Side-chain replacements in a minibinder against a Methylomonas single-stranded DNA-binding protein

The target is single-stranded DNA-binding protein from Methylomonas, possibly a single domain of it.

Target sequence: MHVVIEKDELIKDQITSRKNGQVFYVAEQPALMFVDHSEYPFHFKLRLAFEDSQQARDSVGPVAKGKYMLADSAFAVSRFGELALQITPKHLKPYSVSSAVNIPRSSAA

Starting binder sequence: SAEEAFWTEFLKALIIHFLMMLRQGRGKPMSPRTMRRFERAFEVAKRMARASKSPLFKALVRALVRQFDRYKRRFDQ

Backbone model:
């Protein structure tokens, strides 16, 4: 199985807690999950940010377009014994074994 | 090992497939064919968990089986 990022578009939103009225600022990125024996991929949103300030949320950039493996750490069991699937940028590994970061020399500051 | 990596990928795919099917079903029962496929896959996962040295693998399988058993009871009434 693998994850595909096709767009560098961010979906920004805000959520107000019903318990205390606190506002949280969210940034998400559309993604696809390809699972063995499934004809079509599953659409999901990669959570990039969940912050208590708009400035902190706005400092987060998109994950680069590409193909990724899902790290084992994305799979967890909650303290109540329930499966939890947390998919954040930390849980995405490059699909290919290794890639050196290729920084264009002509644009270096 | 290659065998351990294979079973880890098997479990990850199984978890995602199960959770996404629950999400799409929205409280409706799975077909009998789909239920049998999951039952067979979960029996394999349980056998691999008994042999695994990974506490995470064992914990994930335990949680997965518990959730599946709860799901089955919900629709057997």

All structures and binding changes described here are computational predictions, not experimental observations.

Together, K12M and Q67V are predicted to render the binder much less sticky toward the target. In the starting design, K12 of the first helix forms a salt bridge with target D72, hydrogen-bonds to the L70 backbone and lies against M1 and F75. Binder Q67, on the third helix, hydrogen-bonds to the backbone of target L83. Neither new side chain can supply these polar interactions, and the variant cannot be placed reliably. The two effects are inseparable, and the starting design remains the incumbent.

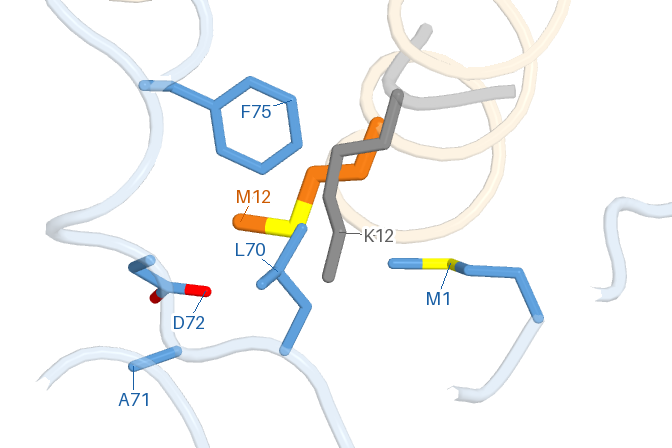
K12M near target M1, L70, D72 and F75, with the old side chain in gray, the new one in orange and target residues in blue. Here and below, any dashes link polar atoms that lie close in one sampled model; the description keeps to bonds found in a majority of the models.

The M20F variant shows far better predicted binding. Binder M20, on the first helix, touches only target F42, whereas F20 also reaches M33 and F44. A broad, rigid ring probably covers this hydrophobic patch of strand residues more fully than methionine does. Nearby, binder I16, H17 and M21 gain contacts with target L70, V35 and F42, respectively, although Q67 loses its hold on L83. This variant becomes the incumbent.

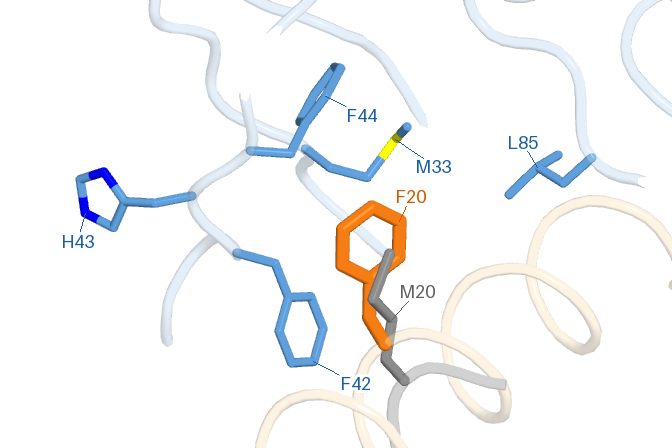
M20F with target M33, F42, H43, F44 and L85.

What E9Q does to predicted binding, relative to the incumbent, is reduce it. Binder E9, on the first helix, sits near the like charge of target D72, while the neutral Q9 merely grazes M1. Removing a repulsion might be expected to help, but binder K12 also gives up its hydrogen bond to the target L70 backbone as it settles against D72. The glutamate may help to position that lysine, and it is retained.

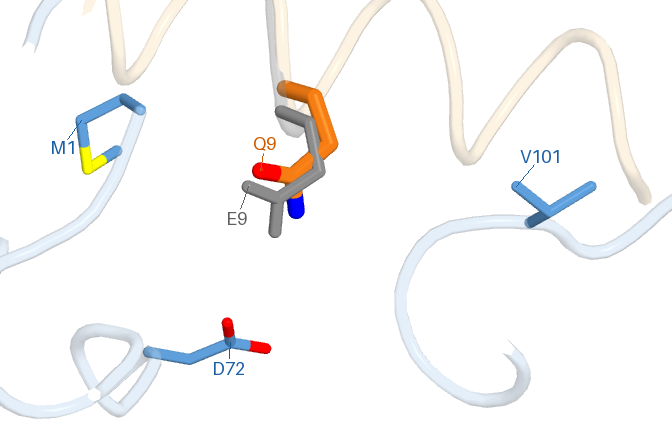
E9Q with target M1, D72 and V101.

F6Q leaves the modelled binder about as sticky toward the target as before. Neither phenylalanine nor glutamine at this early position in the first helix makes a lasting contact with the target, which probably explains the tolerance. The incumbent is unchanged.

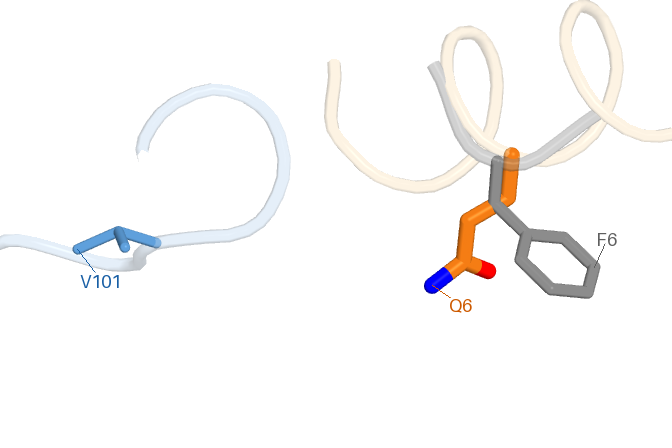
F6Q with target V101.

The I15M variant shows far poorer computed binding. Both side chains, projecting from the first helix, rest against target F75 and L83, so the immediate partners do not explain the drop. Elsewhere, binder K12 loses its hydrogen bond to target L70, I16 leaves L70 and F20 leaves M33, although Q67 regains L83. The compact, branched isoleucine may seat the helix in a way that a longer, flexible chain cannot. I15 is kept.

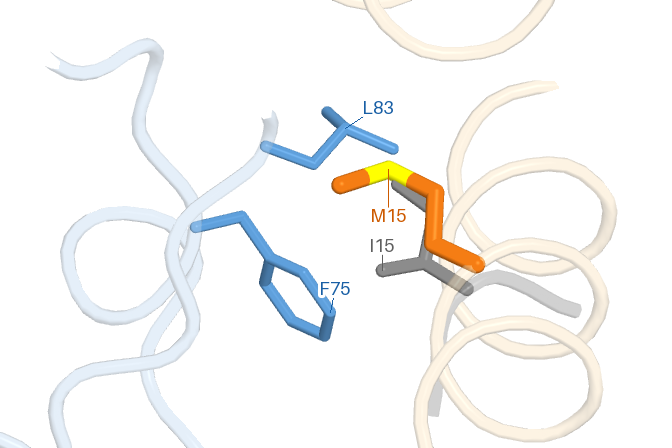
I15M with target F75 and L83.

The predicted effect of combining I15M with L60F is a large reduction in binding. In the incumbent, L60 of the third helix lies across target F75, A76 and V77, sharing F75 with binder I15. The variant has no dependable modelled arrangement on the target. A ring could crowd this site, but I15M is already very unfavorable alone, so L60F cannot be judged separately. Neither is adopted.

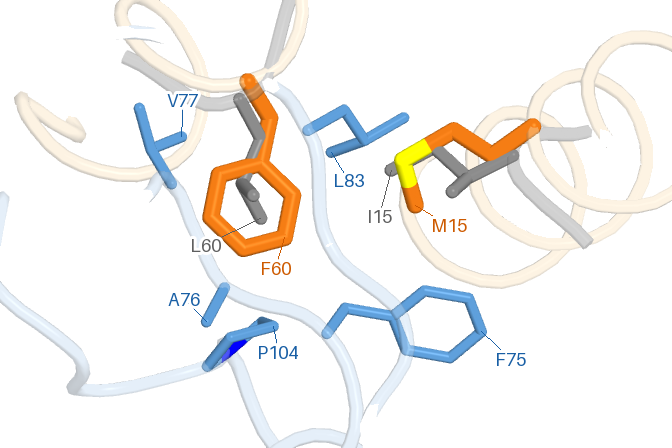
L60F and I15M with target F75, A76, V77 and L83.

F6H and L19I together render the binder no more or less sticky in the prediction. Binder H6, like F6, has no persistent partner, and I19 preserves the contacts of L19 with target L83 and L85, suggesting that either aliphatic shape suits this part of the first helix. Binder E9 moves away from target D72 and K12 loses its hydrogen bond to L70, so that bond can evidently be lost without a net penalty. The incumbent stands.

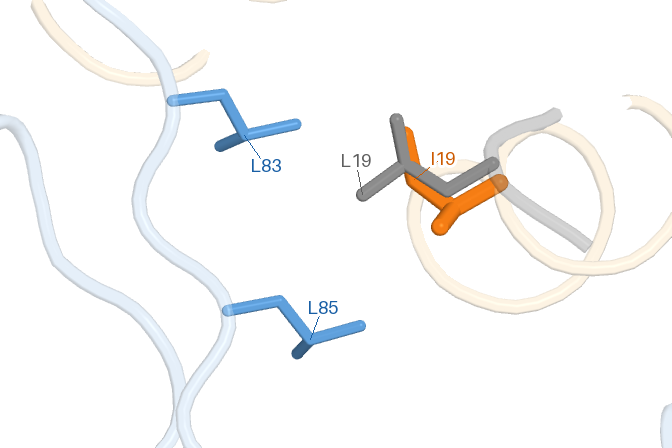
L19I with target L83 and L85.

The variant carrying I16M and Q67H shows poorer predicted binding. Binder I16 sits among target M1, M33, L70, F75 and L85, and methionine keeps all of these except L70. H67 only brushes target L83, as Q67 does in the incumbent. Binder L19 loses L83, while F6 and K12 gain contacts with target I103 and D72. Disturbed hydrophobic packing may be responsible, but the loss cannot be assigned to either replacement, and both are dropped.

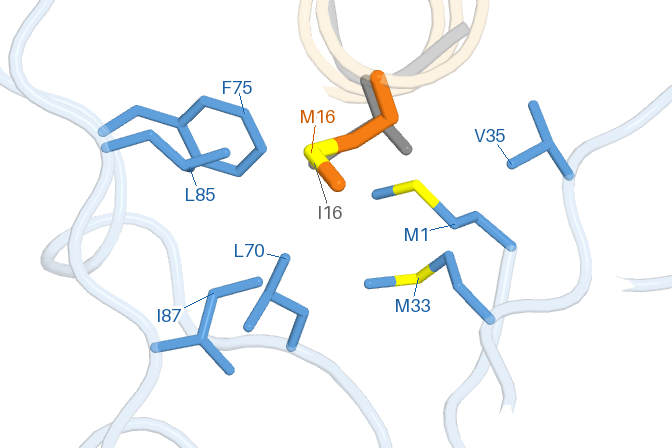
I16M with target M1, M33, V35, L70, F75, L85 and I87.

Relative to the incumbent, R70K does essentially nothing to computed binding. Binder R70, on the third helix, forms a salt bridge with target E82, which the shorter lysine scarcely reaches. Meanwhile binder Q67 recovers its packing and backbone hydrogen bond with target L83. Either these changes offset each other or the salt bridge contributes little. R70 stays.

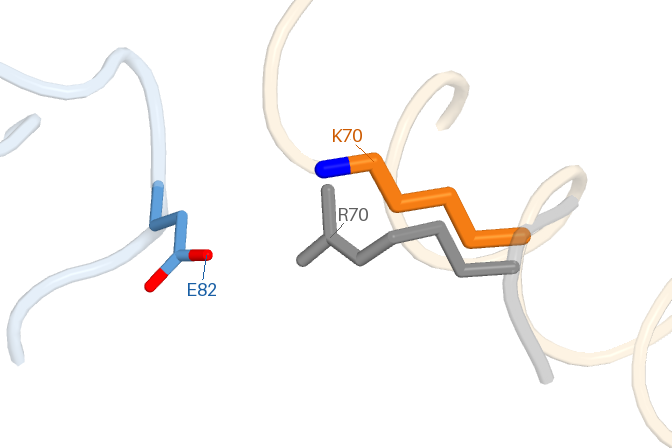
R70K with target E82.

L60Y with L64Q is predicted to make the binder far less sticky. The original leucines of the third helix meet a nonpolar surface, L60 at target F75, A76 and V77, and L64 at L83. The replacements bring a bulky phenol and a polar amide to that surface, and no reliable complex emerges. Crowding, the cost of burying polar groups, or both could be at work. The pair is not carried forward.

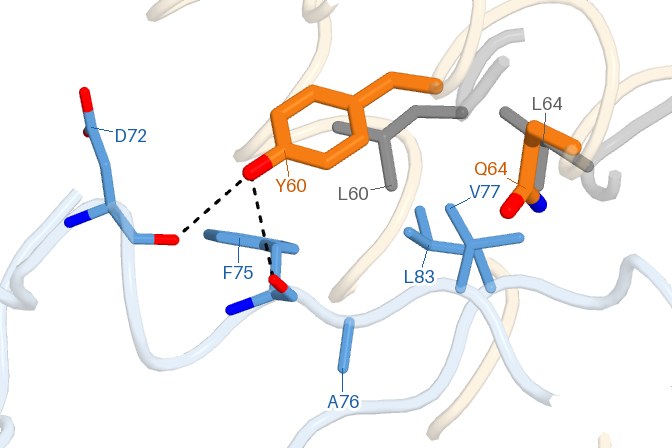
L60Y and L64Q with target F75, A76, V77 and L83.

The variant with I15N and L64I shows much poorer modelled binding. Binder I15 and L64 converge on target L83 from different helices, and I15 also meets F75. Asparagine is a poor chemical match for these partners, while isoleucine moves the branch at position 64 closer to the backbone. The variant's placement is too uncertain to yield new contacts or to divide the effect between the replacements. The incumbent is retained.

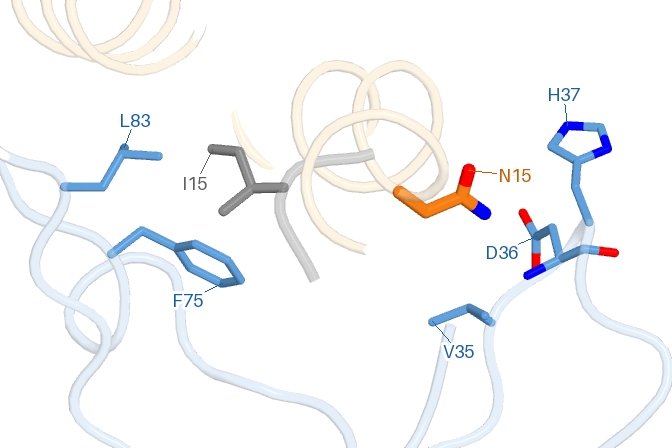
I15N, with the variant laid onto the earlier design's pose, beside target V35, D36, H37, F75 and L83.

What M21Y is expected to do to binding is reduce it. Binder M21, on the first helix, leans on target F42, but tyrosine finds no steady partner. Binder I16 and F20 also lose target L70 and M33, and R66 loses a hydrogen bond to the G81 backbone, although H17 gains S38. The flexible methionine seems to fit beside F42 better than the rigid ring, and it is kept.

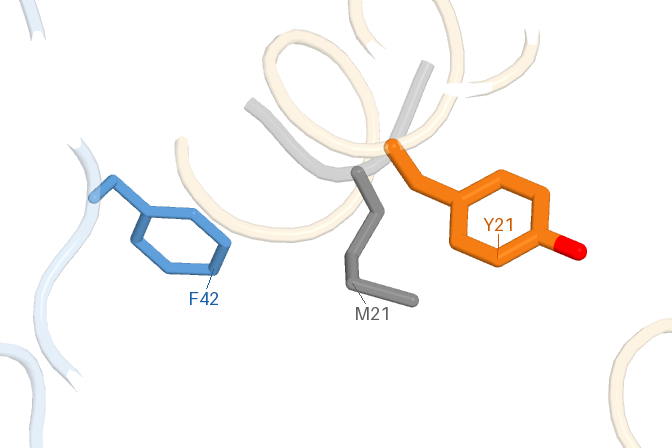
M21Y with target F42.

I16V and L64M together are predicted to render the binder stickier. The smaller V16 retains target M1, M33, F75 and L85 but not L70, and M64 lies against L83 as leucine did. Binder K12 now packs against target D72, A13 reaches M1, and Q67 again hydrogen-bonds to the L83 backbone. The helices may settle more comfortably on the target, though neither replacement can be credited alone. This variant, which also carries F20, becomes the incumbent.

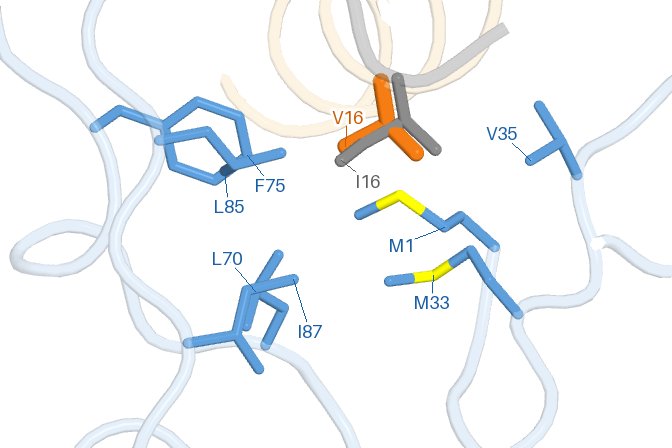
I16V with target M1, M33, V35, L70, F75, L85 and I87.

The L56E variant shows poorer predicted binding. Position 56, on the binder's third helix, has no sustained target contact as either leucine or glutamate, so direct contacts do not account for the result. Binder K12 loses its hydrogen bond to target L70 and A13 leaves M1, while F20 gains I87. The new charge may act indirectly on the binder's own packing. L56 is retained.

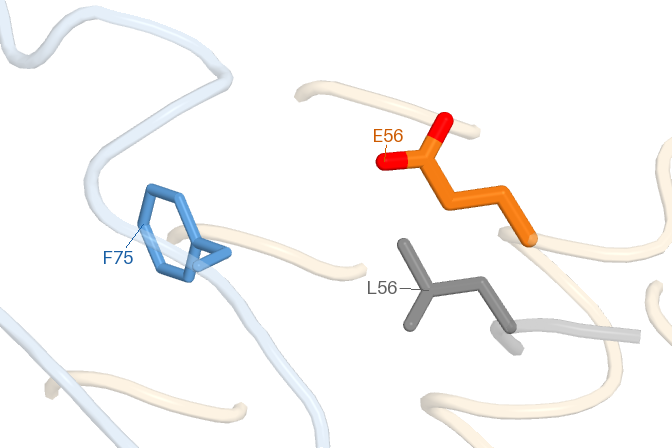
L56E with target F75.

Relative to the incumbent, I15K combined with L60F greatly reduces computed binding. Lysine brings a charge to the site where binder I15 meets target F75 and L83, and phenylalanine adds bulk where L60 meets F75, A76 and V77. No trustworthy bound arrangement is obtained. Burying a charge is probably costly, but the contribution of the ring is again unresolved. Neither replacement is kept.

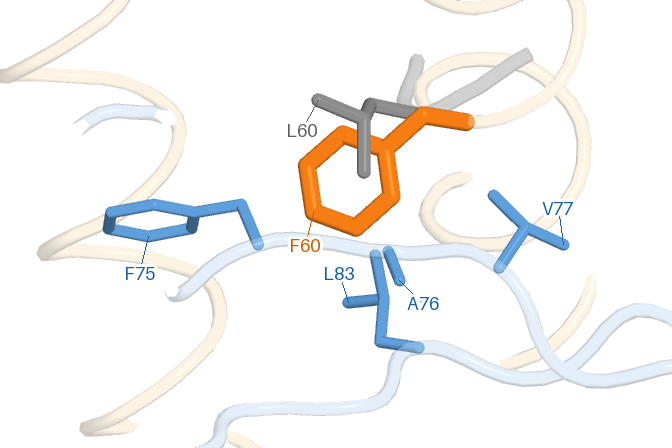
L60F, with the variant laid onto the earlier design's pose, beside target F75, A76, V77 and L83.

M64I makes the modelled binder less sticky toward the target. Isoleucine still touches target L83, but binder L19 loses that residue, A13 loses M1, and K12 loses its hydrogen bond to L70. New contacts from binder F6, E9 and F20 to target I103, V101 and I87, respectively, do not compensate. Branching next to the backbone may fit less well here than the pliable methionine, which stays.

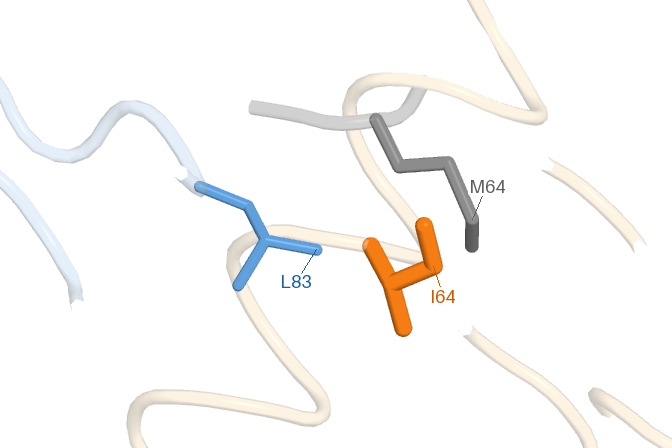
M64I with target L83.

The A13S variant shows essentially unchanged predicted binding. Serine, on the first helix, keeps the alanine's contact with target M1 and adds a hydrogen bond to the backbone of loop residue D36. Binder V16 gains target V35, but Q67 loses its packing and hydrogen bond with L83. The gains and losses may cancel, and A13 is retained.

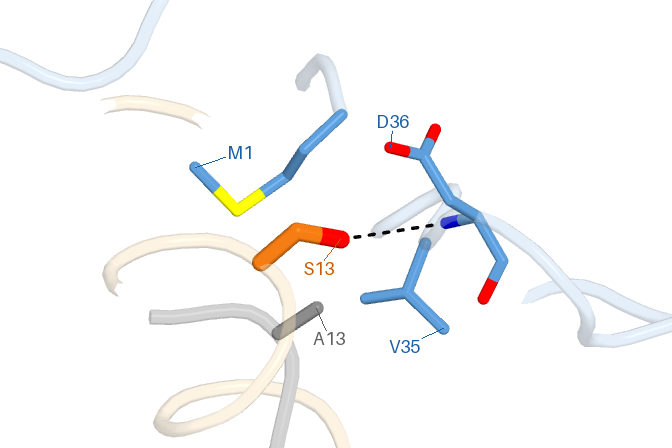
A13S with target M1, V35 and D36.

The best design overall carries I16V, M20F and L64M. Its modelled interface is confident, and its predicted binding is far better than that of the starting design.

Final binder sequence: SAEEAFWTEFLKALIVHFLFMLRQGRGKPMSPRTMRRFERAFEVAKRMARASKSPLFKALVRAMVRQFDRYKRRFDQ

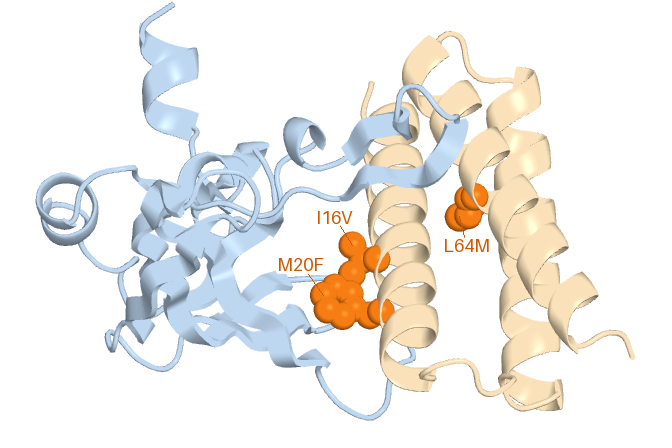
The final complex, with the target in pale blue, the binder in pale orange and the side chains that differ from the start as orange spheres.

The predictions favor a well-fitted hydrophobic face, formed by the binder's first and third helices, against the target's strands. The clearest preferences are phenylalanine at binder position 20, covering target M33, F42 and F44, and isoleucine at 15, against F75 and L83. Valine at 16 with methionine at 64 is favored as a pair. Leucine or isoleucine serves at 19, against target L83 and L85, and methionine suits 21, beside F42. Leucine is the best-supported choice at 60, over target F75 to V77, although it is never replaced alone.

Among the binder's polar residues, the predictions support keeping K12, which pairs with target D72, and Q67, near the L83 backbone, though both are replaced only in combinations. Position 6 is permissive, 13 accepts serine and 70 accepts lysine. The predictions disfavor methionine at 15, tyrosine at 21, isoleucine at 64, glutamine at 9 and glutamate at 56, along with the combinations that put polar groups or larger rings on the surface around target F75 and L83.